# Minibinder variants against a Chloroflexota universal stress protein

Target, the universal stress protein: MFHKILVAVDGSPTSSRAIDAAVDIAKHYNAKLCLLHAFPHVSDLLGTPEYERLLETRMLIGQSLIEAARTQVGDQADVDVQLLEGPPAQAILRVAEEENFDLIVMGSRGHSTLVGLLLGSVSNTVVQRAHCPVLVVH

Starting binder, 65 residues: HPPVSIVRGHTVEEASALGERQRPEIVLLFAREPNPDPNAEVPGYERLTIFRDRKGRRHFIFRRR

Predicted starting complex, target first:
Amino acid sequence: MFHKILVAVDGSPTSSRAIDAAVDIAKHYNAKLCLLHAFPHVSDLLGTPEYERLLETRMLIGQSLIEAARTQVGDQADVDVQLLEGPPAQAILRVAEEENFDLIVMGSRGHSTLVGLLLGSVSNTVVQRAHCPVLVVH
Amino acid sequence: HPPVSIVRGHTVEEASALGERQRPEIVLLFAREPNPDPNAEVPGYERLTIFRDRKGRRHFIFRRR
């Protein structure tokens, strides 16, 4: 049923549970996983050297998040990783469509979600606009 | 934690030279034009991640083998 699963990760507890859920599904269907981390645009109003320095910082932080997530998957599933700059909901939706993912798995809330909301803005947007099934893990 | 040694290059050739000469733990390839294809390699280094920026340009994170 599922062959290619996109997992959105941001280092939050719900993101970590989303990884575990995605691993279970991947084991059942012998599916491939892709762990995706996207971060919002870095301002380029600072000029090229400052932009590159900030981008380097975001790359290193993002790599740390992705490596922890990859370690959590371990050898349990065939896993690839992607790290990109862009609005997270748009990045998730674009990658899922362009690379023919047939399931998106993500946490219901991220680090910045306000207390009392059922879904963060990223998960809410992805659920509303995805062309494939979305599993939101709470 | 001990500091991680990191160097940054802008071409595959520069990144490879820095990797060979300095043997840092991490080599960052902040690729400029022409943007390297996804199979870019730095000898002696494992490609950990391809990062895509807002313009779709590929940047590479390599770790010493």
């Amino acid at each position: 049923m599922f062959h290619k699963i996109l997992v959105a990760v941001d280092g939050s507890p719900t993101s970590s549970r989303a990884i575990d859920a995605a691993v279970d599904i991947a084991k059942h269907y012998n599916a491939k996983l892709c762990l995706l981390h996207a971060f919002p645009h870095v301002s380029d109003l600072l000029g090229t050297p400052e932009y590159e320095r900030l981008l380097e910082t975001r790359m290193l932080i993002g790599q740390s998040l992705i490596e922890a997530a990859r370690t959590q998957v371990g050898d349990q599933a065939d896993v690839d990783v992607q790290l990109l700059e862009g609005p997270p909901a748009q990045a998730i939706l674009r990658v899922a469509e362009e690379e023919n993912f047939d399931l998106i798995v993500m946490g219901s809330r991220g680090h910045s979600t306000l207390v009392g909301l059922l879904l963060g803005s990223v998960s809410n947007t992805v659920v509303q606009r995805a062309h494939c099934p979305v599993l939101v893990v709470h | 934690h001990p500091p991680v040694s990191i160097v940054r290059g802008h071409t595959v050739e520069e990144a490879s030279a820095l990797g060979e000469r300095q043997r840092p733990e991490i080599v960052l390839l902040f690729a400029r034009e022409p943007n390297p294809d996804p199979n870019a390699e730095v000898p002696g280094y494992e490609r950990l991640t391809i990062f895509r920026d807002r313009k779709g340009r590929r940047h590479f994170i390599f770790r010493r083998r």

The site combines a target helix, bearing acidic Glu52, Glu56 and Glu67, nonpolar Leu55, Met59 and Leu60, and polar Gln63, with a target strand running from Val81 to Glu85. The binder's third strand pairs with that strand, and its sheet lies against the helix.

All structures and binding effects here are computed predictions, not experimental measurements. Each trial adds mutations to the best design so far, called the reference, and is judged against it.

Trial 1. What does F30H/T49H do? Result: It is computed to be strongly unfavorable. In the reference, binder Phe30 rests on target Glu52, Leu55, Glu56 and Met59, and binder Thr49 hydrogen-bonds to target Gln63. The variant cannot be placed reliably, so its contacts are unknown.

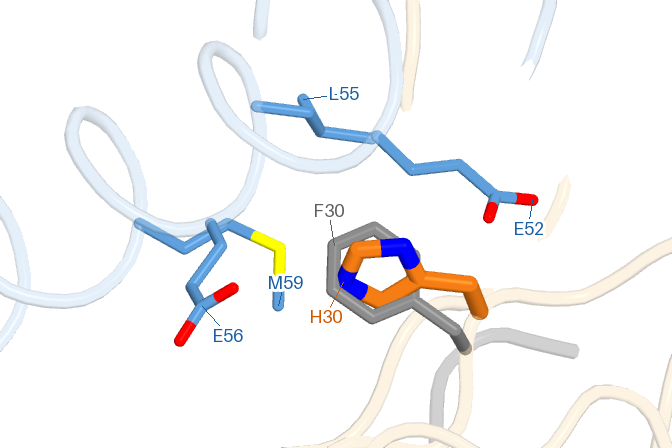
F30H beside target Glu52, Leu55, Glu56 and Met59, with the old side chain gray, the new one orange and target residues blue. Each close-up shows one of several predicted models, with close polar atoms joined by dashes; a bond that most other predictions lack is treated as absent in the text.

Trial 2. How does R52K, in the third strand, fare? Result: Predicted binding improves greatly, making this the reference. Lysine keeps the backbone hydrogen bonds to target Leu83 and Glu85 but gives up arginine's contacts with Gln82, Leu84 and Glu99. Elsewhere, binder His10 and Thr49 gain hydrogen bonds to target Glu52 and Gln63, respectively, so the benefit may be indirect.

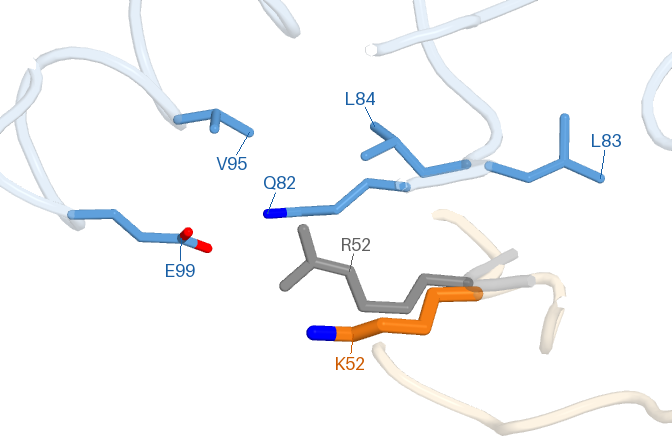
R52K near target Gln82, Leu83, Leu84 and Glu99.

Trial 3. What follows from I6V/F51V? Result: The pair is computed to be favorable and is carried forward. Binder Val6 settles against target Glu56. Binder Val51 retains target Phe39, Met59 and Leu83 while losing Leu55, Leu84 and Glu85. A smaller nonpolar group apparently suffices there, though either mutation could supply the gain.

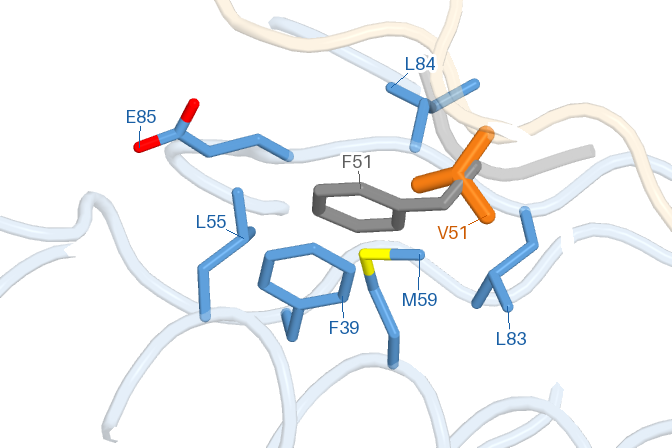
F51V among target Phe39, Leu55, Met59 and Leu83.

Trial 4. What is the effect of I26V/T49E? Result: It is predicted to impair binding. Binder position 26 only grazes the target either way. Binder Glu49 forms a salt bridge with target Arg70 but loses threonine's hydrogen bond to Gln63 and contact with Leu83, possibly a poor exchange.

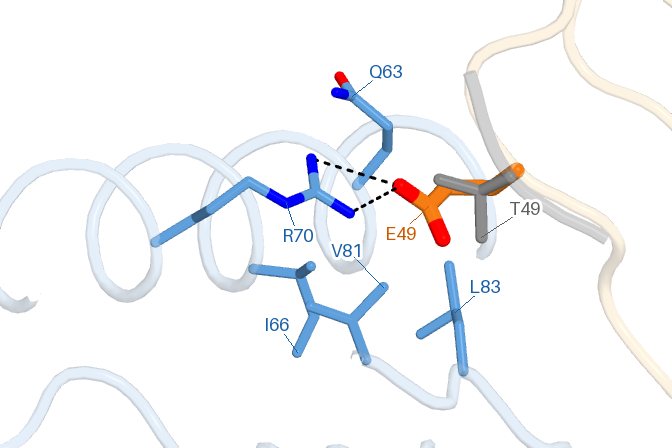
T49E near target Gln63, Arg70 and Leu83.

Trial 5. How does R8K/K52S/R57A compare? Result: The combination is computed to be unfavorable. Binder Lys8 preserves the salt bridges to target Glu52 and Glu56, without arginine's packing. Binder Ser52 loses the backbone bond to target Leu83, which may loosen the strand pairing. Binder Arg57 had little contact to lose.

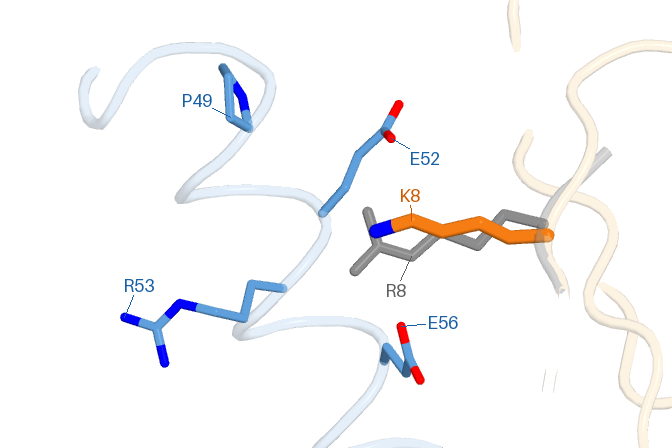
R8K beside target Glu52 and Glu56.

Trial 6. What happens with V6N/R54S/H59W? Result: Binding is predicted to be impaired. Binder Asn6 trades packing for a hydrogen bond with target Glu56, and binder Trp59 meets the same residues as histidine. Binder Ser54 bonds to the backbone of target Glu85 but lacks arginine's reach to His41, Gly86 and Pro87. The individual costs cannot be separated.

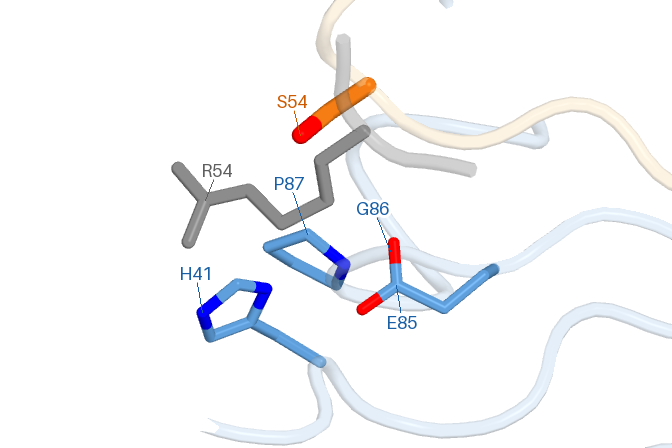
R54S near target His41, Glu85, Gly86 and Pro87.

Trial 7. What does the reversal K52R do? Result: It is computed to be about neutral, and the reference keeps lysine. Both residues make the same backbone bonds to target Leu83 and Glu85. Given trial 2, the preference here seems to depend on the surrounding sequence.

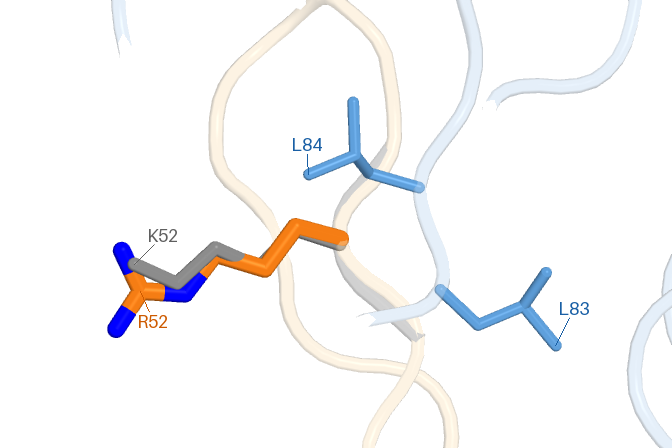
K52R beside target Leu83 and Leu84.

Trial 8. How does R32N/L48H/R54D fare? Result: These mutations are predicted to impair binding. Binder Asn32 loses the salt bridge to target Glu52, while binder His48 swaps packing for a hydrogen bond to target Gln63. Binder Asp54 loses contact with target His41 and brings negative charge near Glu85. Making the binder more acidic probably suits this acidic site poorly.

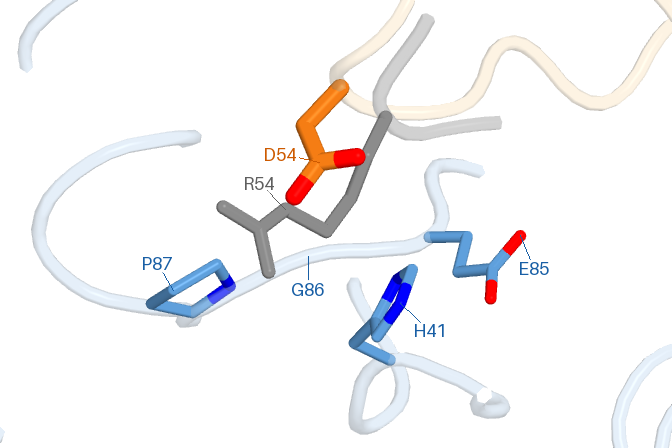
R54D near target His41 and Glu85.

Trial 9. What comes of D53E/F60Y/I61V? Result: The computed effect is strongly unfavorable. Binder Glu53 hydrogen-bonds to target Tyr51, and binder position 60 stays peripheral. In the fourth strand, Val61 scarcely reaches target Met59 and Gln63, which isoleucine covered. That lost packing may contribute, as may the loss of binder Arg32's salt bridge.

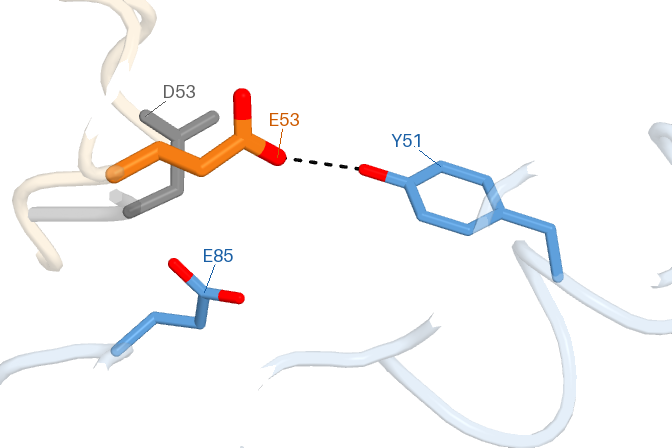
D53E with target Tyr51 and Glu85.

Trial 10. What does F30R/K52A do? Result: It is predicted to impair binding greatly. In its loop, binder Arg30 forms salt bridges with target Glu52 and Glu56 and still touches Leu55 and Met59. However, binder His10 lets go of target Glu52, and binder Ala52 loses the backbone bond to target Leu83. The added charge pairs apparently cannot compensate.

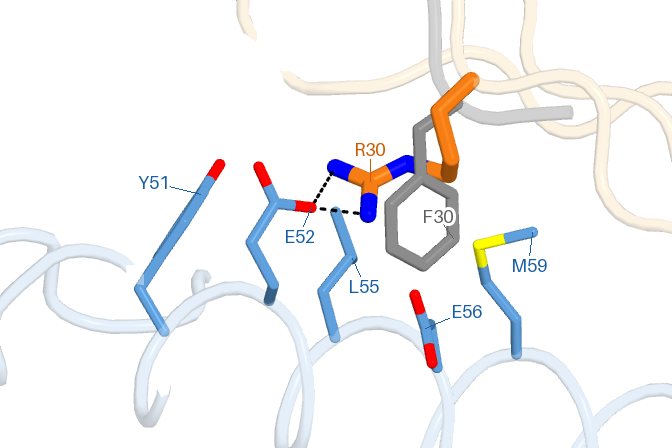
F30R against target Glu52, Leu55, Glu56 and Met59.

Trial 11. How does T49Q compare? Result: Predicted binding is essentially unchanged, so threonine stays. Glutamine preserves both the hydrogen bond to target Gln63 and the contact with Leu83, suggesting that these interactions matter more than side-chain length.

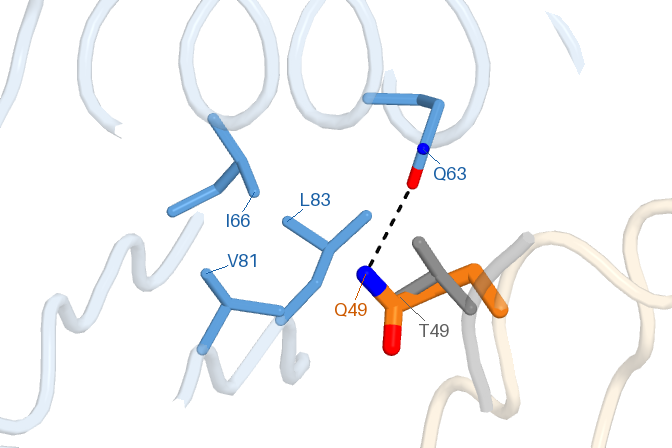
T49Q near target Gln63 and Leu83.

Trial 12. What happens with H10R/I26K/H59F? Result: The set is computed to be strongly unfavorable. Binder Arg10 loses histidine's hydrogen bond and packing with target Glu52, and binder Arg54 loses its hold on target Glu85; both are plausible costs. Binder Lys26 remains marginal, while binder Phe59 keeps histidine's contacts with target Leu55 and Met59.

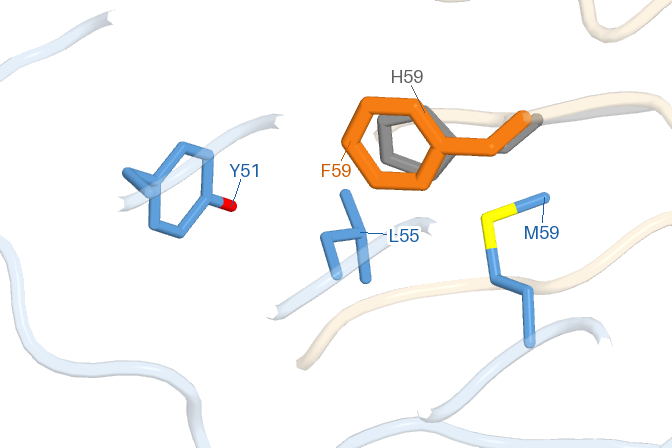
H59F beside target Tyr51, Leu55 and Met59.

Trial 13. What is the effect of R8W/F60R? Result: The pair is predicted to impair binding. In the first strand, Trp8 lies against target Glu52, Arg53 and Glu56 but cannot replace arginine's salt bridges. Binder position 60 still only brushes target Met59, so lost charge pairing is the likelier cause.

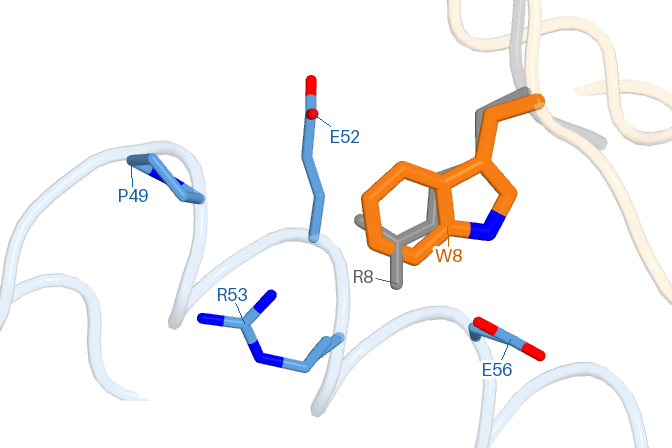
R8W against target Glu52, Arg53 and Glu56.

Trial 14. How does T49Y/D53Y/H59F fare? Result: Predicted binding is severely impaired. The original residues touch target Gln63 and Leu83, Glu85, and Leu55 and Met59, respectively. The bulkier aromatic replacements might crowd the interface, but there is no dependable model of the complex to confirm this.

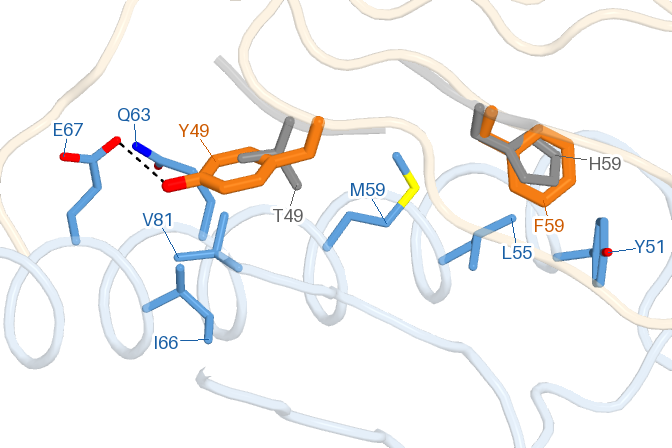
T49Y/H59F near target Leu55, Met59, Gln63 and Val81.

Trial 15. What follows from K52R/D53L/R54S? Result: It is computed to be favorable and becomes the reference. Binder Arg52 now hydrogen-bonds to target Gln82, rests on Leu84 and pairs with Glu99, despite the nearby positive Arg94. Binder Leu53 removes a negative charge beside target Glu85 and adds contact with Leu55. Binder Ser54 loses target His41 but keeps a backbone hydrogen bond to Glu85. Since K52R alone is neutral, D53L is a plausible contributor, though it is not isolated.

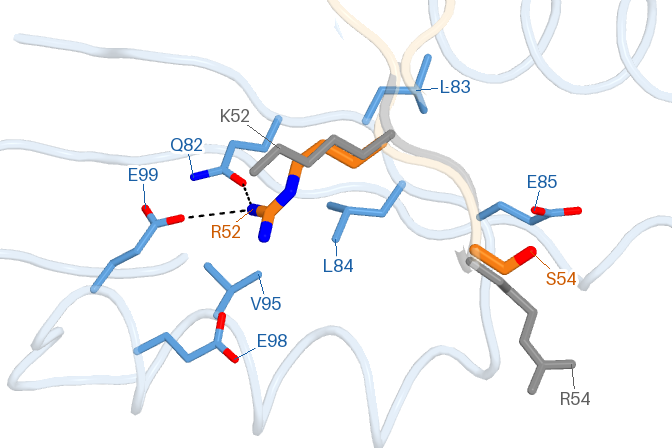
K52R/R54S along target Gln82, Leu84, Glu85 and Glu99.

Trial 16. What does L28I, in the second strand, do? Result: It is computed to be strongly unfavorable. Isoleucine keeps contact with target Glu56 and adds Leu60, while binder Ser54 loses its backbone hydrogen bond to target Glu85. These modest changes do not readily explain so large an effect.

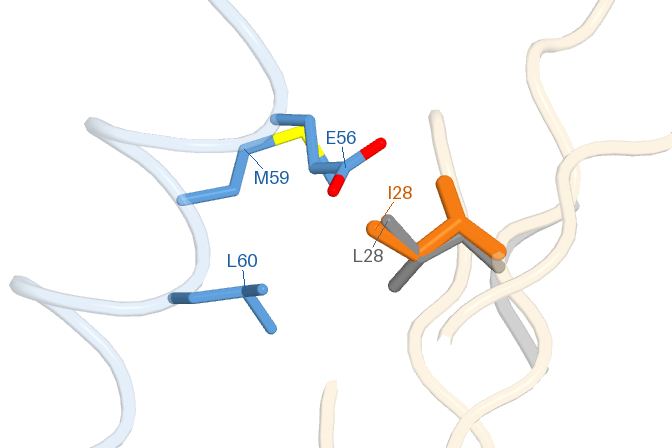
L28I beside target Glu56, Met59 and Leu60.

The best design overall comes from trial 15. It differs from the start by I6V/F51V/D53L/R54S and is predicted to bind far better, with a confidently modelled interface.

Final binder: HPPVSVVRGHTVEEASALGERQRPEIVLLFAREPNPDPNAEVPGYERLTIVRLSKGRRHFIFRRR

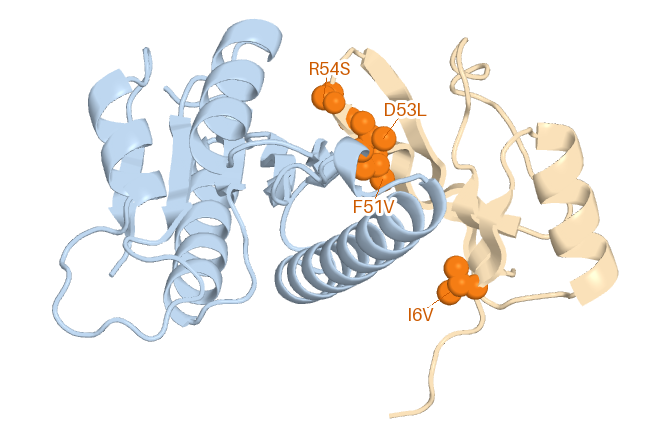
The final complex, with the target pale blue, the binder pale orange and side chains that differ from the start as orange spheres.

What does this target want from a binder? The predictions favor a strand whose backbone pairs with target Leu83 and Glu85. Along it, they favor threonine or glutamine at binder position 49, compact nonpolar valine at 51, and arginine or lysine at 52. Leucine appears preferable to an acid at 53, and serine is tolerated at 54 alongside it.

Facing target Glu52 and Glu56, the predictions favor positive Arg8 and hydrogen-bonding His10 on the binder. Binder Val6, Leu28, Phe30, His59 and Ile61 supply packing along the helix, and binder Arg63 pairs with target Glu67.

The predictions argue against isoleucine at binder position 28. Less certainly, because the mutations come in groups, they also disfavor added acidic residues, rings at 49, very small residues at 52, polar replacements for Phe30 and a shorter side chain at 61.